# Mutating an antibody against a putative acyl carrier protein

The target was a putative acyl carrier protein homolog from Mycoplasmatota: MNVRDVILKELRKFSNKEISDDSNIKDLNIDSLDLLQLVVTLEKNMQISISDEELLSIKTVKDIINIINKKKN

The starting antibody Fv, numbered sequentially along each chain, was: VH: EVKLEESGGGLVQPGGSMKLSCVASGFEVGDEYMNWVRQSPEKGLEWVAEIEPKKKGSGTHYAESVKGRFTISRDDSKSSVYLQMNNLRPEDTGIYYCTRFGFWAFDYWGQGTLVTVSA VL: DIVLTQSPASLAVSLGQRATISCRASESVKRHTLNFLNWFQQKPGQPPKLLIYSASFLESGVPARFSGSGSGTDFSLNIHPMEEDDIAMYFCQQDRSLPITFGGGTKLEIK

This is the structural model for those sequences.
């Protein structure tokens, strides 16, 4: 399963809405604690570490995808 | 522009009731965590109540000191949040702020409305 | 409940110097790597105004002379250089757990 599909699978646990890469996290009914839980899950599943600065910079689904892709290179 | 404006404060006797209103503009109150925080010289800033966004189920949470006496509510069509206060006590005296909990923190506050509970 | 203890209760600082205000939590305010500890400024007759969120991140529009540091249970707010506009009460606040709690405040004045 590619990075994008994993991220979308986890996001669907929090939101019924249509999700695109340009979707704003806040508009998906995701609050800060939901985002933190998502990040913890992704770190565990993908064996990566996401910094506080990266976490606080997340605004869109694309931001999450970019951060994860950067870590896997 | 985000704005919050409280009203409904005043003088009330112990055991009395009062309803505070908070009118919001610049955002949808049903999409945000809306809160009441009060301030007094004796106790400083105290969180009082929270109502969750509609999409999170509109759940309510209360400080132990007000549980069972105060009720937070929201009317999305009026862009308003309310605090119904019953069985008021002198220690409930203070300035009551309506505030929004944004993504990371309380980012917008009203000017406050004074509630005085005194015989 | 998480109790926040601020020190000092009152502080006088000369213009251009550094003001340092401490906040200690009775238990960790950390979830994962983030500290759920915020700082507010309050001037007389006004509501609190957000300065710092997540221990060290400046809210938009807050001057760079404000900074926050610390982790877990021990936190500091620094103001350098001190300006007249900074005369106010300062509060820390945690939202790691309900109930949300505030520190007792620190009054900052010009020496």
């Amino acid at each position: 399963m590619n990075v994008r599909d994993v991220i979308l699978k986890e996001l669907r646990k929090f939101s019924n809405k249509e999700i695109s890469d340009d979707s704003n996290i806040k508009d998906l009914n995701i609050d800060s604690l939901d985002l933190l839980q998502l990040v913890v899950t992704l770190e565990k599943n993908m064996q990566i570490s996401i910094s506080d600065e990266e976490l606080l910079s997340i605004k869109t689904v694309k931001d999450i995808i970019n951060i994860i892709n950067k870590k896997k290179n | 522009e985000v704005k919050l404006e409280e009203s409904g404060g005043g003088l009330v006797q112990p055991g009395g009731s009062m309803k505070l209103s908070c009118v919001a503009s610049g955002f949808e109150v049903g999409d945000e965590y809306m809160n009441w925080v009060r301030q007094s010289p004796e106790k400083g800033l105290e969180w009082v109540a929270e109502i969750e966004p509609k999409k999170k189920g509109s759940g309510t949470h209360y400080a132990e000191s007000v549980k069972g006496r105060f009720t937070i509510s929201r009317d999305d069509s009026k862009s308003s949040v309310y605090l119904q206060m019953n069985n008021l006590r002198p220690e409930d005296t203070g300035i009551y702020y309506c505030t929004r909990f944004g993504f990371w923190a309380f980012d917008y506050w009203g000017q406050g409305t004074l509630v005085t509970v005194s015989a | 409940d998480i109790v926040l203890t601020q020190s000092p209760a009152s502080l006088a600082v000369s213009l251009g110097q550094r003001a340092t205000i401490s906040c200690r939590a009775s238990e960790s305010v950390k979830r994962h790597t983030l500290n759920f500890l915020n700082w507010f400024q309050q001037k007389p007759g006004q509501p609190p105004k957000l300065l710092i969120y997540s221990a060290s991140f400046l809210e938009s529009g807050v001057p760079a002379r404000f900074s926050g540091s610390g982790s877990g249970t021990d936190f500091s707010l620094n103001i350098h250089p001190m300006e007249e506009d900074d005369i106010a009460m300062y509060f820390c606040q945690q939202d790691r757990s309900l109930p949300i709690t505030f520190g007792g405040g620190t009054k900052l004045e010009i020496k």

Every verdict on binding here came from computed assessments of predicted structures, with nothing measured.

## Heavy aspartate 31 to lysine and proline 53 to methionine

We begin with two loop residues that had no steady target contact. With both mutated, the modelled interaction got stronger, and this became the working design. Heavy Lys31 only grazed target Asp27, as heavy Met53 did target Asp31. Reversing a negative charge near an acidic loop may have helped, but neither mutation was tested alone.

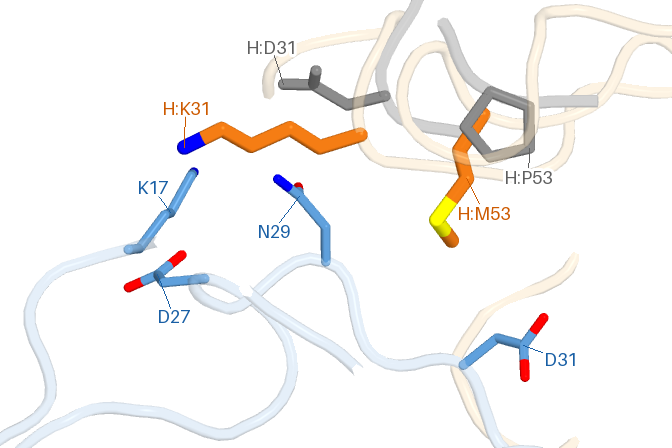
Heavy aspartate 31 to lysine and proline 53 to methionine, with old side chains gray, new ones orange, and target Lys17, Asp27, Asn29 and Asp31 blue. Throughout, dashed lines are the polar contacts of just the one model drawn; a bond that most other predictions lack is treated as absent in the text.

## Heavy glutamate 32 to aspartate

Heavy Glu32 formed a salt bridge with target Lys26. Shortening it improved predicted binding, and the mutation was kept. Aspartate preserved the bridge, while heavy Lys31 gained one to target Asp27, perhaps because the loop could settle closer.

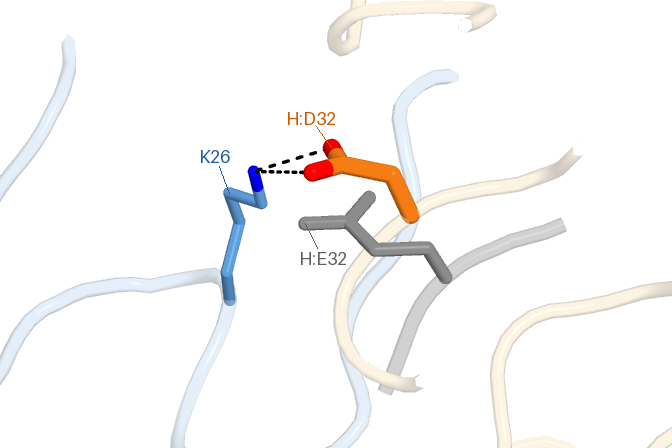
Heavy glutamate 32 to aspartate, beside target Lys26.

## Light histidine 32 to tryptophan

Light His32 lay against target Leu36 and Val40 and hydrogen-bonded to Glu43. The tryptophan mutant came out far behind the working design in the prediction. It kept both hydrophobic contacts but lost the hydrogen bond, and heavy Trp104 left target Leu55. The larger ring probably fitted poorly.

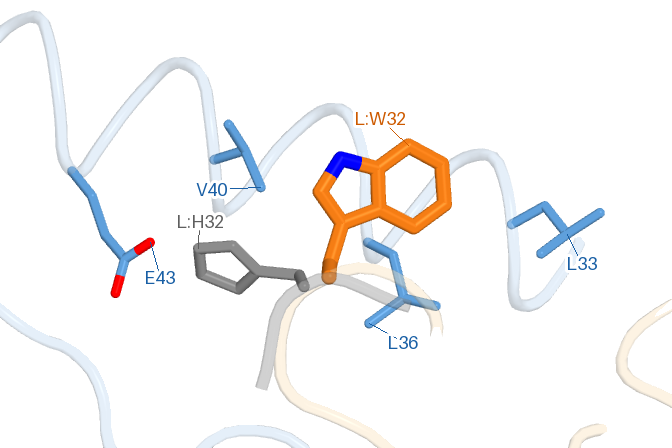
Light histidine 32 to tryptophan, with target Leu36, Val40 and Glu43.

## Heavy tyrosine 33 to lysine

Heavy Tyr33 donated a hydrogen bond to target Asp31. With lysine, predicted binding was essentially unchanged, so tyrosine stayed. The lysine scarcely reached that aspartate, though longer-range attraction may have offset the lost bond.

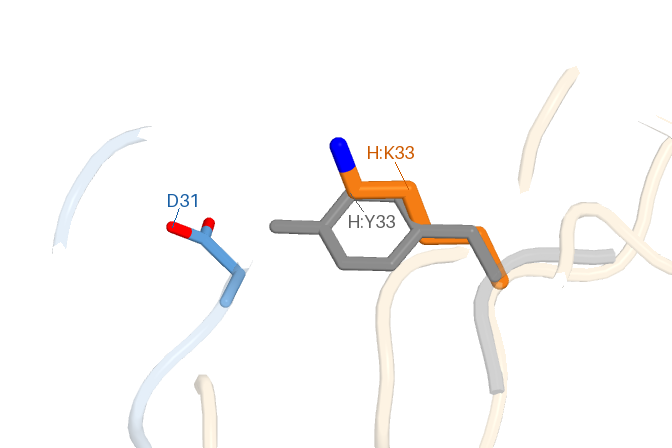
Heavy tyrosine 33 to lysine, near target Asp31.

## Light phenylalanine 57 to lysine

Light Phe57 rested on target Asp52, Glu53 and Leu56. The lysine mutant finished about level in the prediction and was not adopted. Lysine only brushed target Leu56, light Tyr53 lost that leucine, and heavy Lys31 lost its salt bridge. The contacts did not explain why this cost so little.

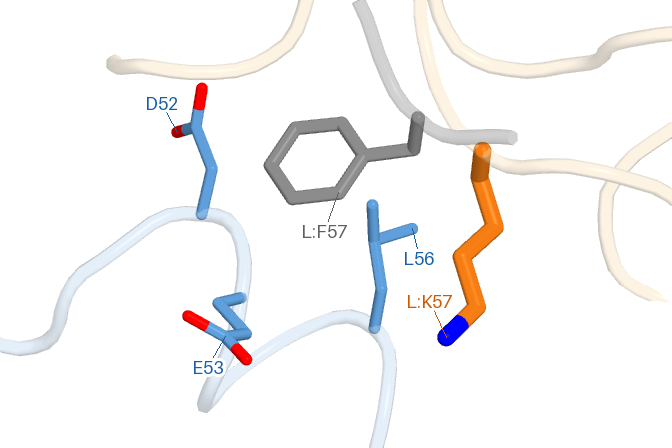
Light phenylalanine 57 to lysine, with target Asp52, Glu53 and Leu56.

## Heavy lysine 56 to arginine

Heavy Lys56 touched target Asp31 and formed a salt bridge with Asp34. Arginine was predicted to diminish binding sharply. It bridged both aspartates, but heavy Lys31, Tyr33 and Met53 lost their respective links to target Asp27, Asp31 and Asn29. Accommodating the bulkier group apparently disturbed its neighbours.

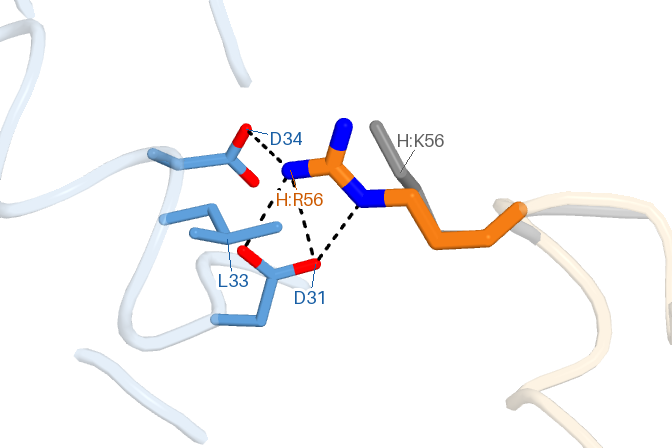
Heavy lysine 56 to arginine, near target Asp31 and Asp34, with the old binder overlaid on the new pose.

## Heavy phenylalanine 103 to threonine

Heavy Phe103 pressed against target Asp31, Ser32 and Leu35, with a backbone hydrogen bond to the serine. Threonine made the modelled interaction weaker. Only the serine contacts survived, hydrogen bond included, suggesting that the ring's broad surface mattered.

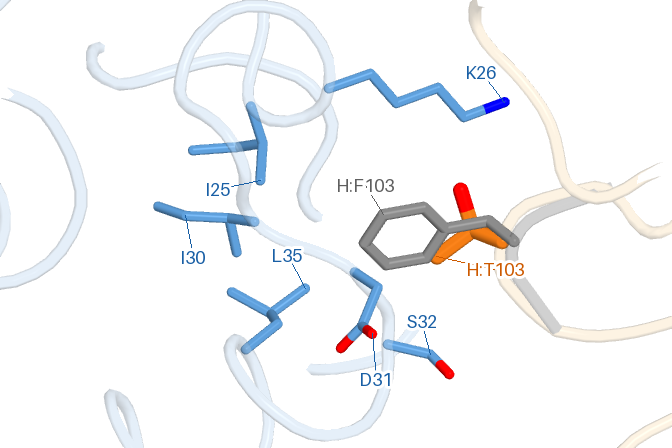
Heavy phenylalanine 103 to threonine, among target Ile25, Asp31, Ser32 and Leu35.

## Heavy lysine 55 to arginine and light phenylalanine 36 to tyrosine

Heavy Lys55 touched target Asn29, close to the like charge of target Lys17, while light Phe36 met target Leu33 and Leu36. Together, the mutations reduced predicted binding. Arginine kept both the contact and the repulsion, and tyrosine hardly reached target Leu36. A hydroxyl may have suited that oily patch poorly, though the two effects were not separated.

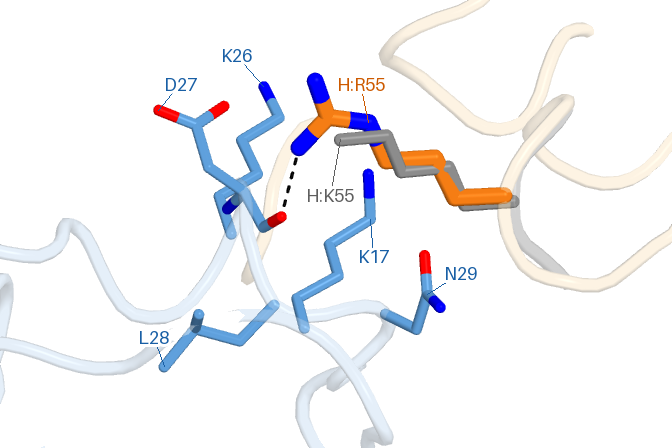
Heavy lysine 55 to arginine, near target Lys17 and Asn29.

## Heavy tryptophan 104 to glutamine

Heavy Trp104 spanned target Ser32, Leu35, Leu55 and Leu56. Predicted binding fell steeply with glutamine. The mutant could not be placed reliably on the target, so its contacts were unknown. Most likely, a smaller polar side chain could not replace this hydrophobic anchor.

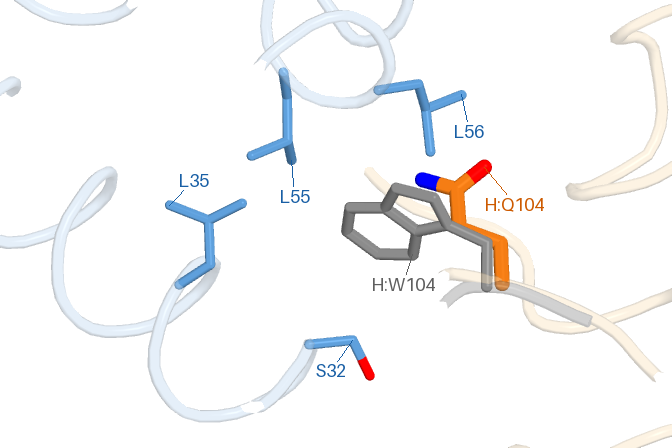
Heavy tryptophan 104 to glutamine, overlaid on the earlier design's pose, with target Ser32, Leu35, Leu55 and Leu56.

## Heavy aspartate 32 to tyrosine

In the working design, heavy Asp32 still paired with target Lys26. Tyrosine there came out behind in the prediction. It leaned on the lysine and hydrogen-bonded to it, but a neutral partner was presumably worth less than an opposite charge.

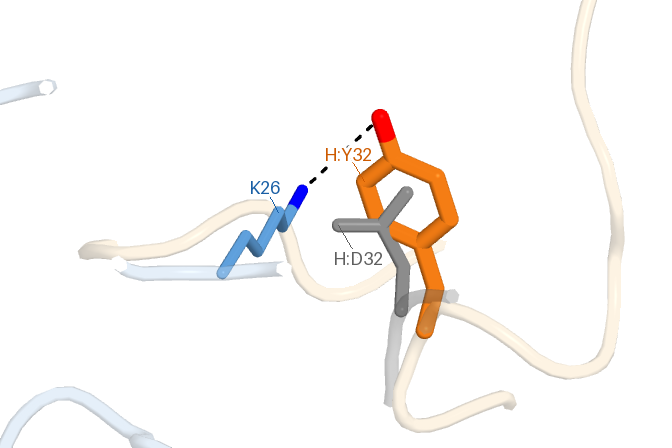
Heavy aspartate 32 to tyrosine, beside target Lys26.

## Heavy lysine 55 to glycine

Recall that heavy Lys55 sat against target Asn29 and near Lys17. Removing its side chain was predicted to boost binding, and this mutant became the working design. Glycine made little contact itself, but heavy Met53 reached target Ile30 and light Arg31 reached target Leu33, while light Leu34 left target Leu55. Relief of repulsion, added backbone freedom or both could have been responsible.

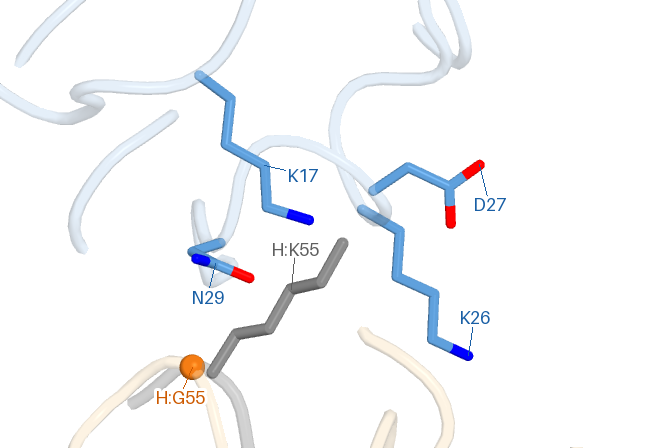
Heavy lysine 55 to glycine, near target Lys17 and Asn29.

## Heavy glycine 55 to serine and light phenylalanine 57 to tyrosine

Heavy Gly55 skimmed target Asn29, and light Phe57 covered target Asp52, Glu53 and Leu56. The modelled interaction got weaker when both were changed. Serine settled against the asparagine, and tyrosine added a hydrogen bond to the backbone of target Glu53. However, the contacts gained with glycine vanished, as did the heavy Lys31 salt bridge. Those losses may have outweighed the gains, whichever mutation caused them.

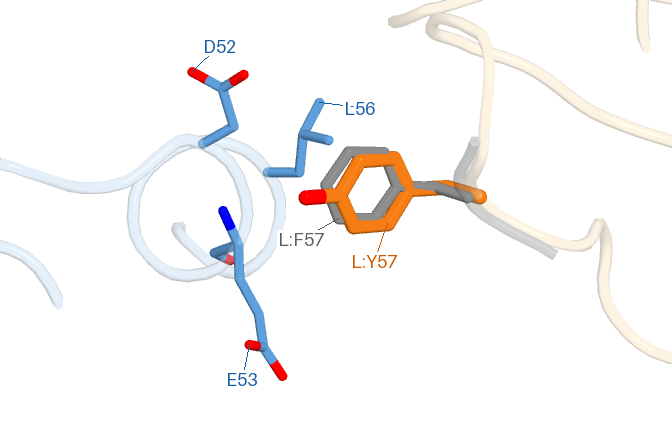
Light phenylalanine 57 to tyrosine, with target Asp52, Glu53 and Leu56.

## Heavy lysine 31 to asparagine and glycine 55 to lysine

Heavy Lys31 bridged to target Asp27, while heavy Gly55 lay just within reach of target Asn29. This pair of mutations was expected to reduce affinity greatly. Asparagine lost the bridge and merely grazed target Lys26, and the restored lysine again approached target Lys17. Lysine at heavy 55 had already trailed glycine, and the missing bridge may have added to that cost.

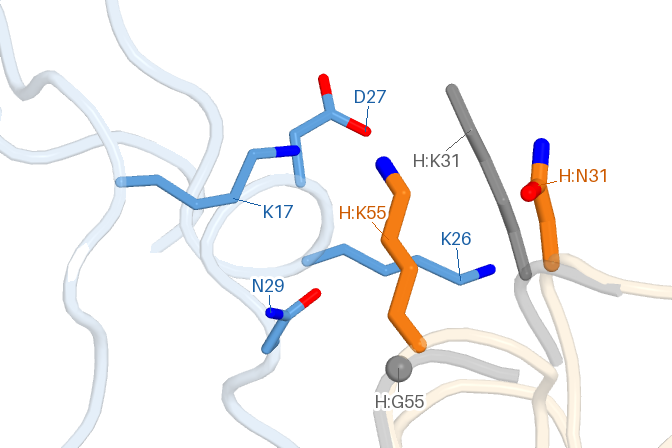
Heavy lysine 31 to asparagine and glycine 55 to lysine, with target Lys17, Lys26, Asp27 and Asn29.

## Light histidine 32 to lysine

We return to light His32, still touching target Leu36 and Val40 and bonded to Glu43. Lysine reduced predicted binding. It retained the hydrophobic contacts but formed no bond to the glutamate, so a positive charge seemingly could not substitute for histidine's geometry.

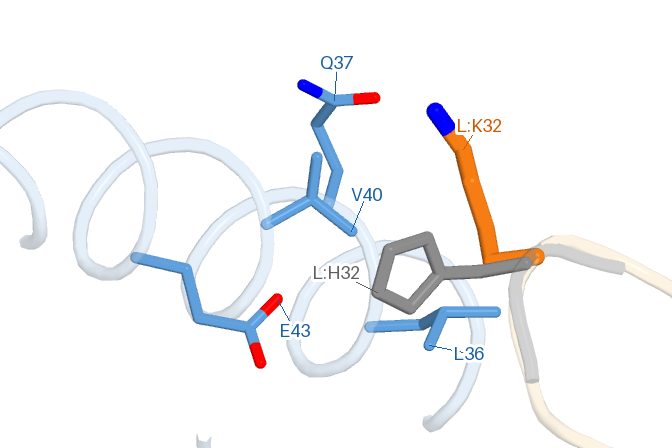
Light histidine 32 to lysine, with target Leu36, Val40 and Glu43.

## Light histidine 32 to leucine

What about leucine in place of that histidine, facing the same target partners? This mutant fell behind the working design in the prediction. Leucine contacted target Leu36, Gln37 and Val40 but could not hydrogen-bond to Glu43. Every replacement here lost that bond, making it the likely common cause.

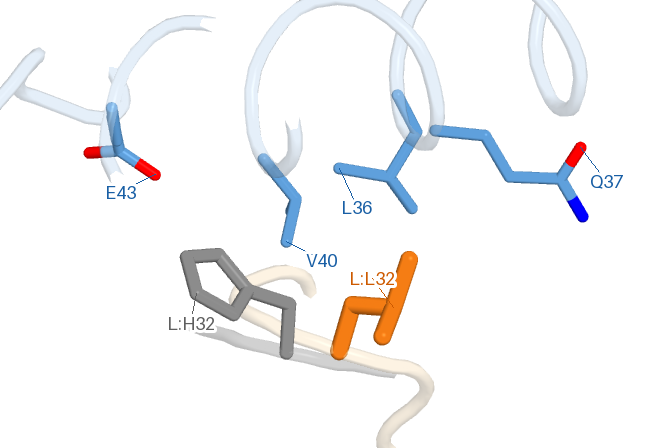
Light histidine 32 to leucine, with target Leu36, Gln37, Val40 and Glu43.

## What this target wanted from a binder

The best design came out far ahead of the start in the prediction. It carried four heavy-chain mutations: aspartate 31 to lysine, glutamate 32 to aspartate, proline 53 to methionine and lysine 55 to glycine.

Its sequence was: VH: EVKLEESGGGLVQPGGSMKLSCVASGFEVGKDYMNWVRQSPEKGLEWVAEIEMKGKGSGTHYAESVKGRFTISRDDSKSSVYLQMNNLRPEDTGIYYCTRFGFWAFDYWGQGTLVTVSA VL: DIVLTQSPASLAVSLGQRATISCRASESVKRHTLNFLNWFQQKPGQPPKLLIYSASFLESGVPARFSGSGSGTDFSLNIHPMEEDDIAMYFCQQDRSLPITFGGGTKLEIK

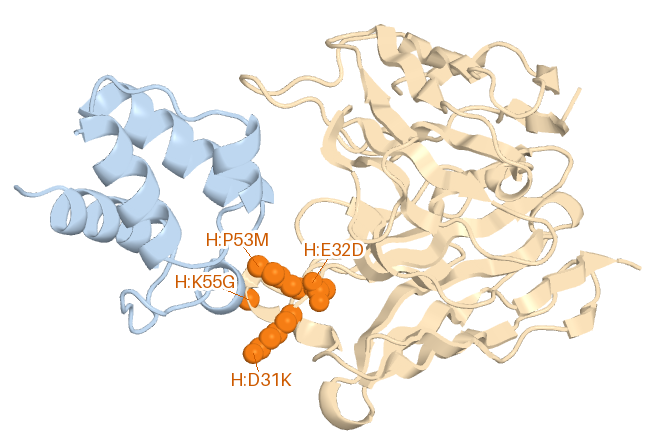
The final complex, with the target pale blue, the binder pale orange and the changed side chains as orange spheres.

The predictions favored large aromatics at the core, with heavy Phe103 against target Ile25, Asp31, Ser32 and Leu35, and heavy Trp104 against target Ser32, Leu55 and Leu56. Light Phe36 covered target Leu33 and Leu36, while light His32 combined hydrophobic contact with a hydrogen bond to target Glu43.

Around that core, they favored complementary charges of suitable size: heavy Asp32 for target Lys26, heavy Lys56 for target Asp34 and, less certainly, heavy Lys31 for target Asp27. Heavy Met53 lay along target Asn29, Ile30 and Asp31, though its contribution was never isolated, and glycine did best at heavy 55. Heavy 33 and light 57 each tolerated lysine without gain.

The predictions argued against shrinking the core aromatics, replacing light His32, removing the charge at heavy 32 or placing a positive charge near target Lys17. They also disfavored arginine at heavy 56, where an extra salt bridge came with the loss of neighbouring contacts.